Mutational analysis of a minibinder against a GNAT family acetyltransferase

The target was an acetyltransferase (GNAT) family protein from Abyssicoccus albus.

Target sequence: MVIDKLVKEMLNEQQICSEINYAIYQEMIQFELKEKFGRLYYILNDTGNQLISIMYVIFKPIEPCWYIKFSWTNPTYRNKGYHKRLKVEFESWVKNHSQHKLIKTEVSSTNDLMISLNQKGGYKIKKSIMYKNMND

Starting minibinder sequence: MKFTFEIERRRLDDDDGDRDIYRVEVRAGDNVQFLLVPATISEEEFRRKLKKKTTWSEVLRLYYKLALQ

Co-folded model of the target and the binder:
Amino acid sequence: MVIDKLVKEMLNEQQICSEINYAIYQEMIQFELKEKFGRLYYILNDTGNQLISIMYVIFKPIEPCWYIKFSWTNPTYRNKGYHKRLKVEFESWVKNHSQHKLIKTEVSSTNDLMISLNQKGGYKIKKSIMYKNMND
Amino acid sequence: MKFTFEIERRRLDDDDGDRDIYRVEVRAGDNVQFLLVPATISEEEFRRKLKKKTTWSEVLRLYYKLALQ
Repeated sequence: MVIDKLVKEMLNEQQICSEINYAIYQEMIQFELKEKFGRLYYILNDTGNQLISIMYVIFKPIEPCWYIKFSWTNPTYRNKGYHKRLKVEFESWVKNHSQHKLIKTEVSSTNDLMISLNQKGGYKIKKSIMYKNMND
Repeated sequence: MKFTFEIERRRLDDDDGDRDIYRVEVRAGDNVQFLLVPATISEEEFRRKLKKKTTWSEVLRLYYKLALQ
């Protein structure tokens, strides 16, 4: 249930919805989890039949760092601290159990709330991506 | 499954120092994934190892093996 939902939401965000892409993401995530290069954090409701929030992180060896690759919170549960609970648990694990202490994430420049929350949580902006469309 | 690969050698310059890497585009149909691998082996040897892979798990295993050396 959880991995299936993760893959579906990742593909939905990228607007890529084919059976081959689903199978590739499933294989990739299963490999990463099995080999401990990926970690999956999630919250279910009290009955265990509904997924409230997911966070998937991967180790990027070239950086090196842990990277927050994907986050999703069910729309009816947004802005109630569920994503923060997952992030706090992940950060605690990095601090206490990981050799690599650097965490990276990417946040849209228009998501002022998430930028502010991350900065209050000790994240620093490392770089910005800028663009110019020469067709305008 | 059948993969196609495009490999480009690049210089990665960041806070952790200056390194030679391969930027690898891995394509299966519409799916395109990009990987960064330390250039610890020749491009010819890397292409030879990569061409033998038929699953994403095999590609990722090679990736982490090379990147974690």

All structures and changes in binding described here were obtained by computationally predicting and assessing interfaces, and none was measured.

1. The first mutant changed serine 57 to valine and tyrosine 63 to valine, both in the binder's second helix. Ser57 had hydrogen-bonded to target Glu27 through its side chain and backbone and rested against Glu27 and Phe31, while binder Tyr63 lay against target Pro61. The mutant was predicted to bind more weakly than the starting design, which was retained. Val57 kept the packing but neither hydrogen bond, Val63 made no lasting contact, and the backbone bond from binder Trp56 to target Glu27 also disappeared. Valine has no hydroxyl to offer a carboxylate and much less reach than tyrosine, so either mutation could have been costly.

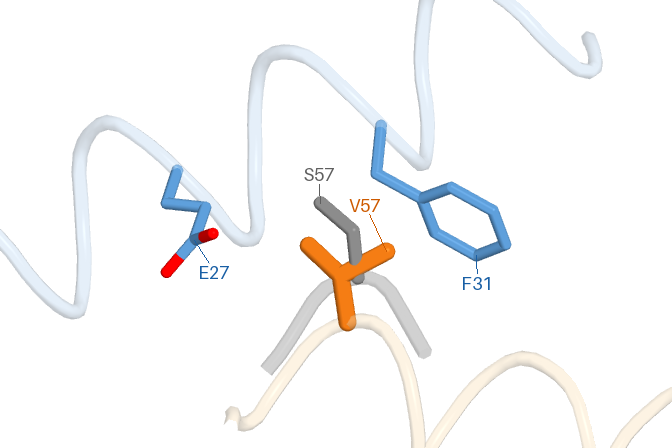
Serine 57 to valine beside target Glu27 and Phe31, with the old side chain in gray, the new one in orange and target residues in blue. Here and below, any dashes link polar atoms that lie close in one sampled model; only those that persist from model to model count as bonds in the text.

2. Leucine 12 to phenylalanine, in the binder's first strand, was combined with leucine 60 to aspartate, in its second helix. Leu12 had only grazed target Ile62, whereas Leu60 sat against target Met28 and Phe31. The pair was predicted to be strongly deleterious. The binder could no longer be placed reliably on the target, so its new contacts were unknown. Burying a charge against two nonpolar side chains was a plausible cause, although a contribution from the phenylalanine could not be excluded.

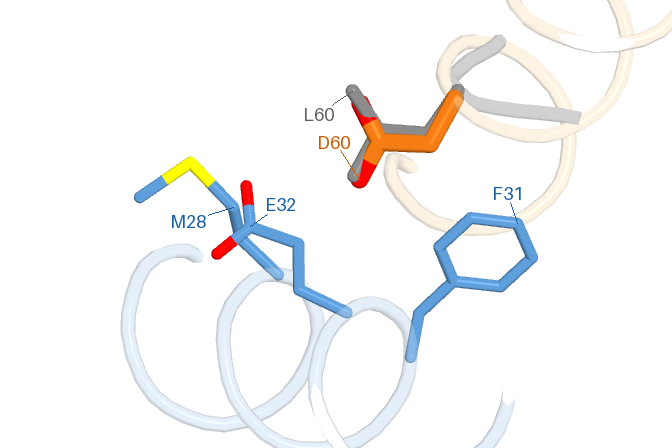
Leucine 60 to aspartate near target Met28, Phe31 and Glu32, with the mutant superimposed on the earlier design's pose.

3. The binder position facing target Met28 and Phe31 was next altered alone, by mutating leucine 60 to tryptophan. Weaker binding was predicted. The indole reached target Ile24 and Glu27 as well as both former partners, and binder Asp16 gained salt bridges to target Lys104 and Lys126 while approaching the like-charged Glu63. However, binder Met1 lost target Ile24, and binder Trp56 lost its packing with target Met28 and its backbone bond to Glu27. The larger ring probably made its contacts at the expense of its neighbors.

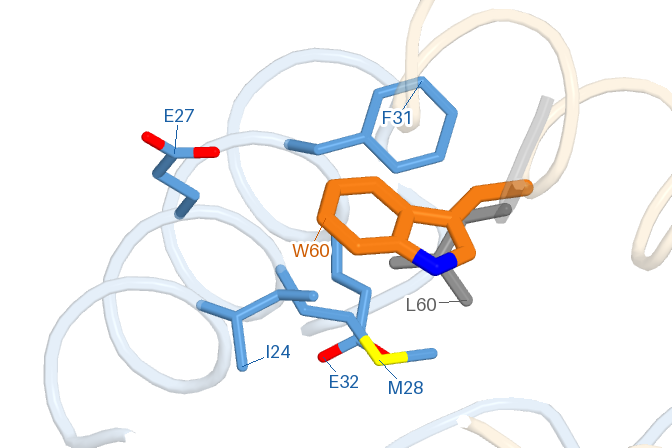
Leucine 60 to tryptophan among target Ile24, Glu27, Met28, Phe31 and Glu32.

4. In the binder's third strand, leucine 36 to valine shortened a side chain that touched target Ile62. The mutation was predicted to be neutral, and the starting sequence remained the best design so far. Val36 still met Ile62, suggesting that this contact did not require the length of leucine.

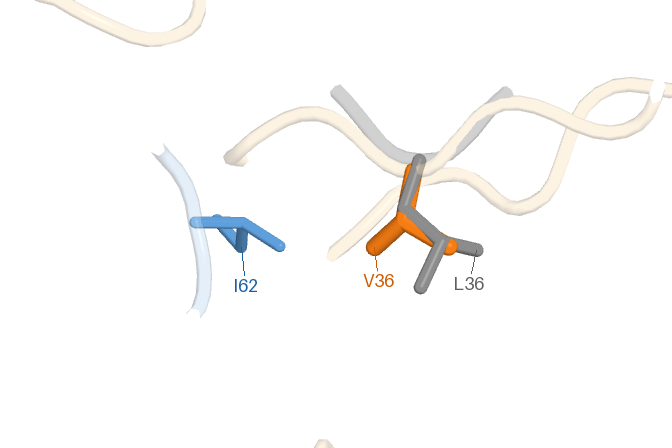
Leucine 36 to valine next to target Ile62.

5. This mutant carried aspartate 16 to histidine in a binder loop, with arginine 61 to glutamine and leucine 68 to histidine in the second helix. On the target, Asp16 had brushed Glu63 and Pro64, Arg61 had rested on Phe31, and Leu68 had covered Phe37 and Pro61. The combination was predicted to bind much more weakly. His16 packed against both its partners and bonded to the backbone of target Glu63, and Gln61 kept its contact, but His68 lost target Pro61. A polar imidazole may have suited that nonpolar patch poorly, though the three effects could not be separated.

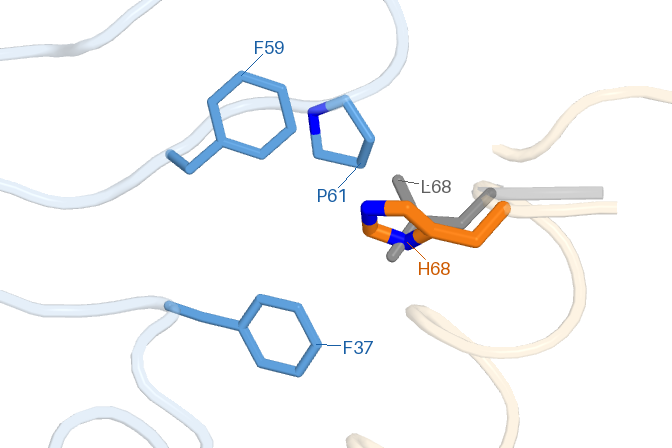
Leucine 68 to histidine with target Phe37, Phe59 and Pro61.

6. Alanine 67 to valine enlarged a residue of the binder's second helix that lay against target Pro61. This was predicted to be deleterious. Val67 still touched the proline, but binder Ser57 no longer packed against target Glu27, and binder Tyr64 lost its hydrogen bond to the backbone of target Phe59. The branched side chain, which is also less favorable in helices than alanine, may have nudged the helix out of position.

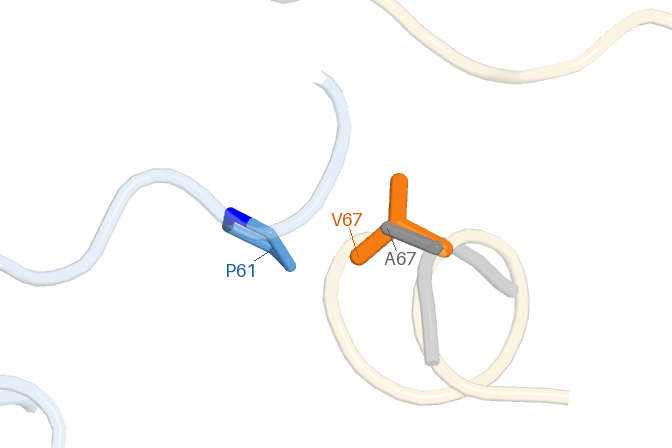
Alanine 67 to valine beside target Pro61.

7. Proline 38 to valine, in the binder's third strand, was paired with arginine 61 to valine, in its second helix. The original residues had contacted target Ile62 and Phe31, respectively. Binding was predicted to be far weaker, and no dependable arrangement of the complex emerged. Removing the proline may have loosened the local backbone, and valine may have been too short to replace arginine against the aromatic ring, but neither explanation was tested alone.

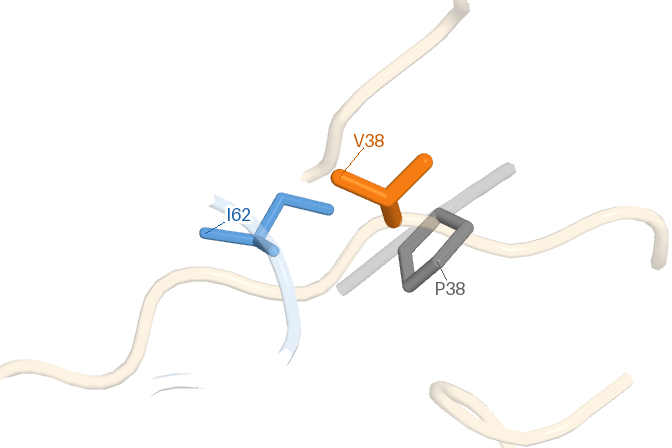
Proline 38 to valine near target Ile62, with the mutant overlaid on the earlier design's pose.

8. Tyrosine 64 to isoleucine affected a residue of the binder's second helix that touched target Phe31, Phe37 and Pro61 and hydrogen-bonded to the backbone of target Phe59. On its own, this mutation was predicted to be strongly deleterious. The position of the binder became uncertain. A broad aromatic ring was probably needed to span the three nonpolar partners, which the shorter, branched isoleucine would struggle to do.

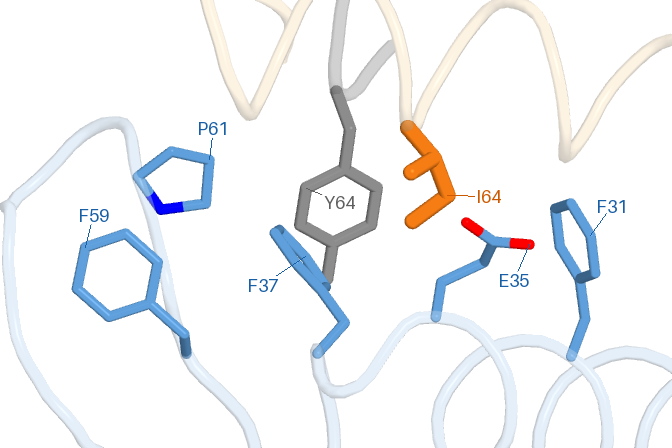
Tyrosine 64 to isoleucine among target Phe31, Glu35, Phe37, Phe59 and Pro61.

9. Near the start of the binder's second helix, tryptophan 56 was mutated to methionine. Trp56 had lain against target Ile24 and Met28, with its backbone bonded to Glu27. The mutant was predicted to bind much more tightly and became the best design so far. Met56 preserved all of these interactions, and binder Asp30 gained a hydrogen bond to target Ser18. The contacts alone hardly explained so large a change. A flexible, slimmer nonpolar chain may have let the binder settle more comfortably against the target helix.

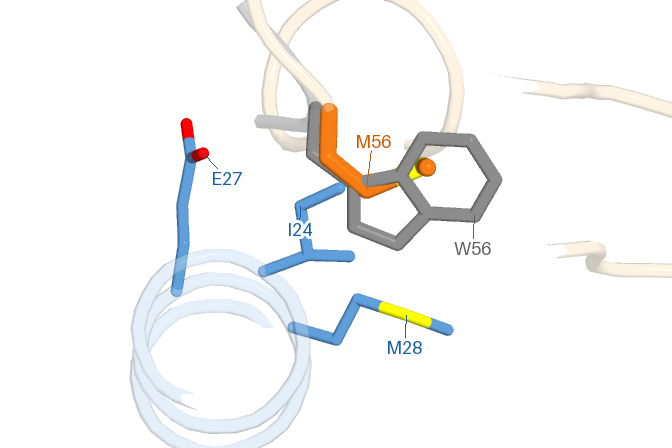
Tryptophan 56 to methionine with target Ile24, Glu27 and Met28.

10. On the Met56 background, asparagine 31 to glycine and leucine 36 to aspartate were introduced into the binder's third strand. Asn31 had hydrogen-bonded to target Asn21 and packed against Asn21 and Ile24, while Leu36 touched target Ile62. The pair was predicted to be beneficial, and both mutations were carried forward. Gly31 only skimmed target Ile16 and Asn21, and Asp36 still met Ile62. Nearby, binder Met1 reached target Ile20, binder Asp30 reached target Ile16, and the backbone of binder Ala28 bonded to target Asn21. Glycine may have allowed this region a closer approach, although its effect was not isolated. Binder Tyr64 lost its bond to target Phe59, which therefore appeared dispensable.

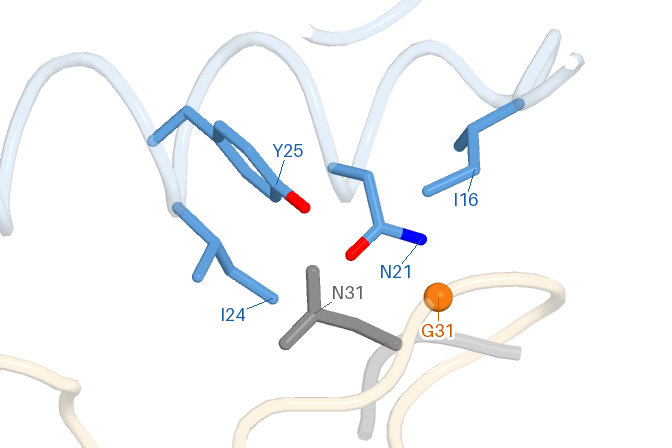
Asparagine 31 to glycine near target Ile16, Asn21, Ile24 and Tyr25.

11. Three binder loop mutations followed: aspartate 14 to threonine, aspartate 16 to glutamine and threonine 55 to serine. Asp14 had sat close to the like charge of target Glu63, Asp16 had made marginal contact with that residue, and Thr55 had grazed target Glu27. Tighter binding was predicted, making this mutant the best design so far. Thr14 packed against target Glu63 and bonded to its backbone, Gln16 met target Pro64, and Ser55 remained peripheral. Binder Asp15 gained a bond between its backbone and that of target Glu63 and a contact with target Leu102, and binder Leu12 engaged target Ile62, although binder Asp30 lost hydrogen bonds to target Ser18 and Asn21. Removing two negative charges near a glutamate probably eased repulsion and let the loop dock, but no single mutation could be credited.

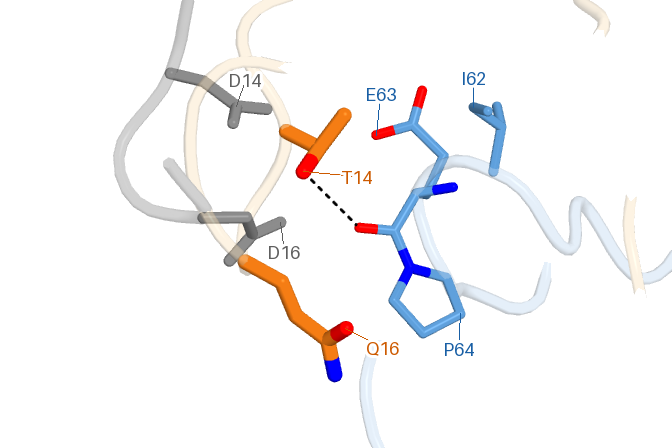
Aspartate 14 to threonine and aspartate 16 to glutamine beside target Ile62, Glu63 and Pro64, with the old binder superimposed on the new pose.

12. Phenylalanine 3 to isoleucine and aspartate 30 to leucine altered two other loop positions of the binder. Phe3 had rested on target Ile24. Asp30 had packed against target Ile16 and Ser18, bonded to the backbones of target Cys17 and Ser18, and used its own backbone to bond to target Asn21. Together the mutations were predicted to be strongly deleterious. Ile3 had no stable partner, and Leu30 kept only the Ile16 and Asn21 interactions. Contacts from binder Met1 to target Ile20 and from binder Gln33 to target Tyr25 vanished, as did the backbone bond from binder Met56 to target Glu27. The loss of the aromatic ring and of the carboxylate's hydrogen bonds may both have contributed.

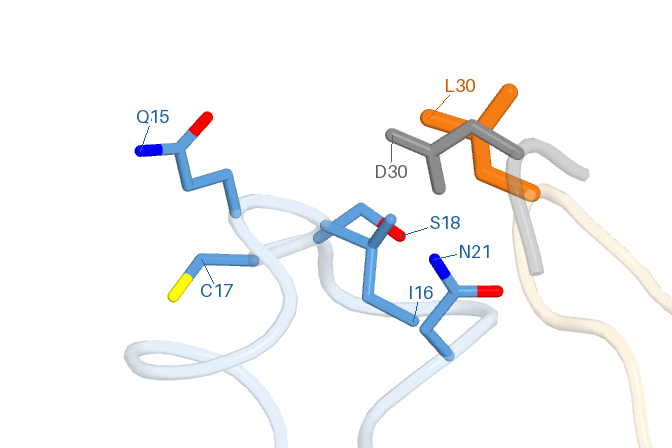
Aspartate 30 to leucine with target Gln15, Ile16, Cys17, Ser18 and Asn21.

13. In the binder's second strand, isoleucine 21 to methionine replaced one of the residues surrounding target Ile62. The mutant was predicted to bind more weakly than the best design so far. Met21 kept the same partner, so the contacts offered no explanation. Isoleucine, which is more rigid and favors strands, may have provided a better-formed surface.

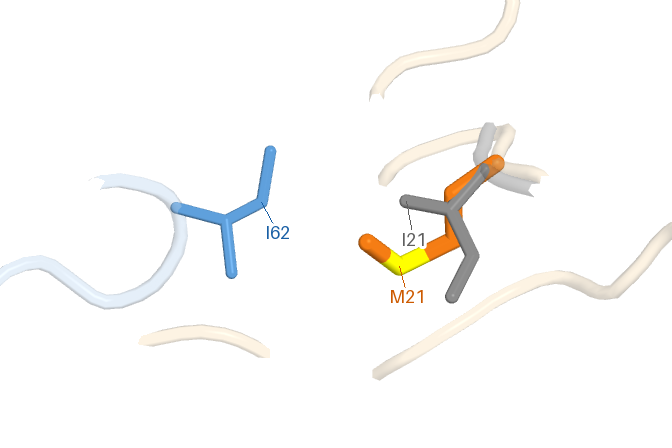
Isoleucine 21 to methionine next to target Ile62.

14. Arginine 19 to lysine, in the binder's second strand, was combined with arginine 61 to tyrosine, in its second helix. Arg19 had both packed against target Ile62 and bonded to its backbone, and Arg61 had lain against target Phe31. Much weaker binding was predicted. Neither new residue held a persistent contact. Binder Asp15 also lost its backbone bond to target Glu63 and its salt bridge to Lys104, and binder Asp30 left target Ile16. Lysine retained the charge but perhaps lacked the reach and bonding geometry of arginine, although the tyrosine could have been equally responsible.

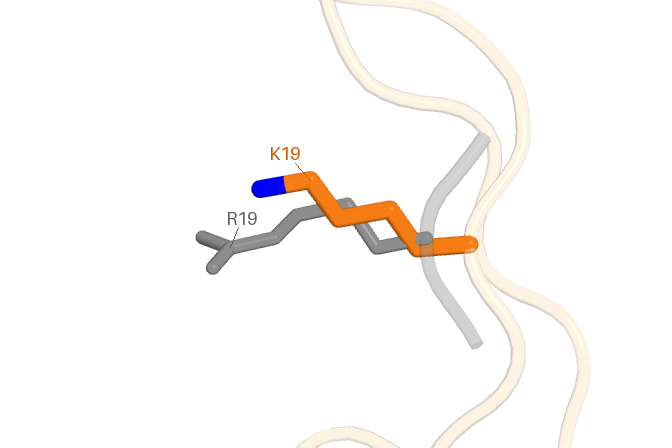
Arginine 19 to lysine, with the old binder overlaid on the new pose and no target residue near enough to be drawn.

15. Aspartate 30 to leucine recurred, now with tyrosine 63 to phenylalanine. Binder Asp30 had engaged target Ile16, Cys17, Ser18 and Asn21, and binder Tyr63 had touched target Pro61. This pair was predicted to be strongly deleterious. Phe63 maintained the proline contact, whereas Leu30 retained only its backbone bond to target Asn21. Both mutants containing Leu30 had thus lost the bonds to the target backbone and fared much worse, which implicated the missing carboxylate without isolating it.

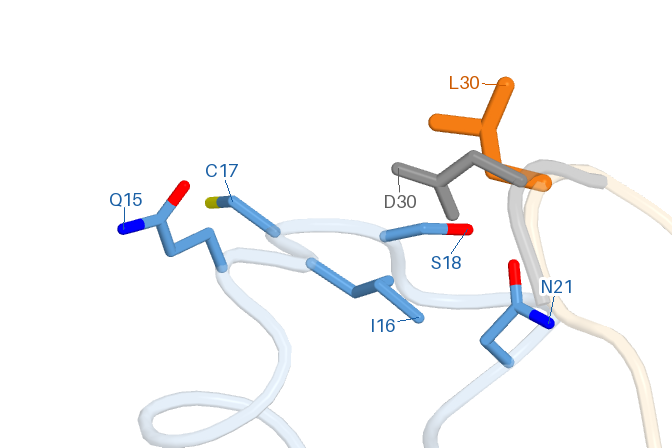
Aspartate 30 to leucine facing target Gln15, Ile16, Cys17, Ser18 and Asn21.

16. Methionine 56 to asparagine changed the binder helix residue that lay against target Ile24, Glu27 and Met28 and bonded to Glu27 through its backbone. The mutant was predicted to bind far more weakly, and no reliable binding mode was found. A short polar amide probably could not cover this largely nonpolar surface. Taken with the tryptophan result, this suggested a preference for a side chain that was hydrophobic and long without being bulky.

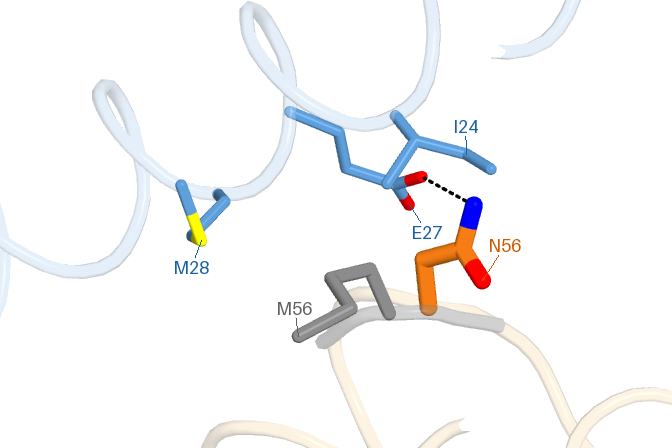
Methionine 56 to asparagine with target Ile24, Glu27 and Met28.

The best design overall was mutant 11, which was predicted to bind much more tightly than the starting design and had a confidently modelled interface. It carried aspartate 14 to threonine, aspartate 16 to glutamine, asparagine 31 to glycine, leucine 36 to aspartate, threonine 55 to serine and tryptophan 56 to methionine.

Final minibinder sequence: MKFTFEIERRRLDTDQGDRDIYRVEVRAGDGVQFLDVPATISEEEFRRKLKKKTSMSEVLRLYYKLALQ

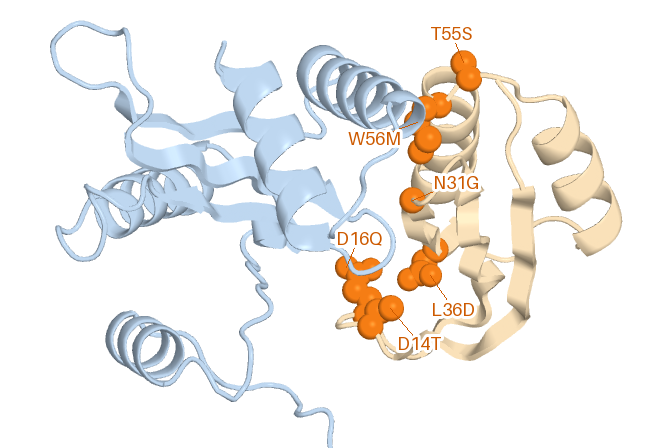
The final complex, with the target in pale blue, the binder in pale orange and side chains that differ from the starting design as orange spheres.

The predictions favored a binder helix with closely fitted nonpolar side chains: methionine at 56 against target Ile24 and Met28, leucine at 60 against target Met28 and Phe31, tyrosine at 64 across target Phe31, Phe37 and Pro61, and a small alanine at 67. Combined mutations gave less direct support for keeping binder Ser57 as a hydrogen-bond partner for target Glu27, binder Arg61 on target Phe31, and binder Tyr63 and Leu68 around target Pro61.

Beyond the helix, the predictions favored enclosing target Ile62 with binder Ile21 and, less certainly, Arg19 and Pro38, while binder position 36 was tolerant. They also appeared to favor uncharged polar residues at binder positions 14 and 16 near target Glu63, with binder Asp15 left to pair with target Lys104 and Lys126, and binder Asp30 and Gly31 against the target segment from Ile16 to Asn21. The changes they argued against were added bulk at binder positions 56, 60 and 67, polar or charged groups on the nonpolar face of the helix, loss of the ring at 64, and removal of the side chains at 19 and 30 that bonded to the target backbone.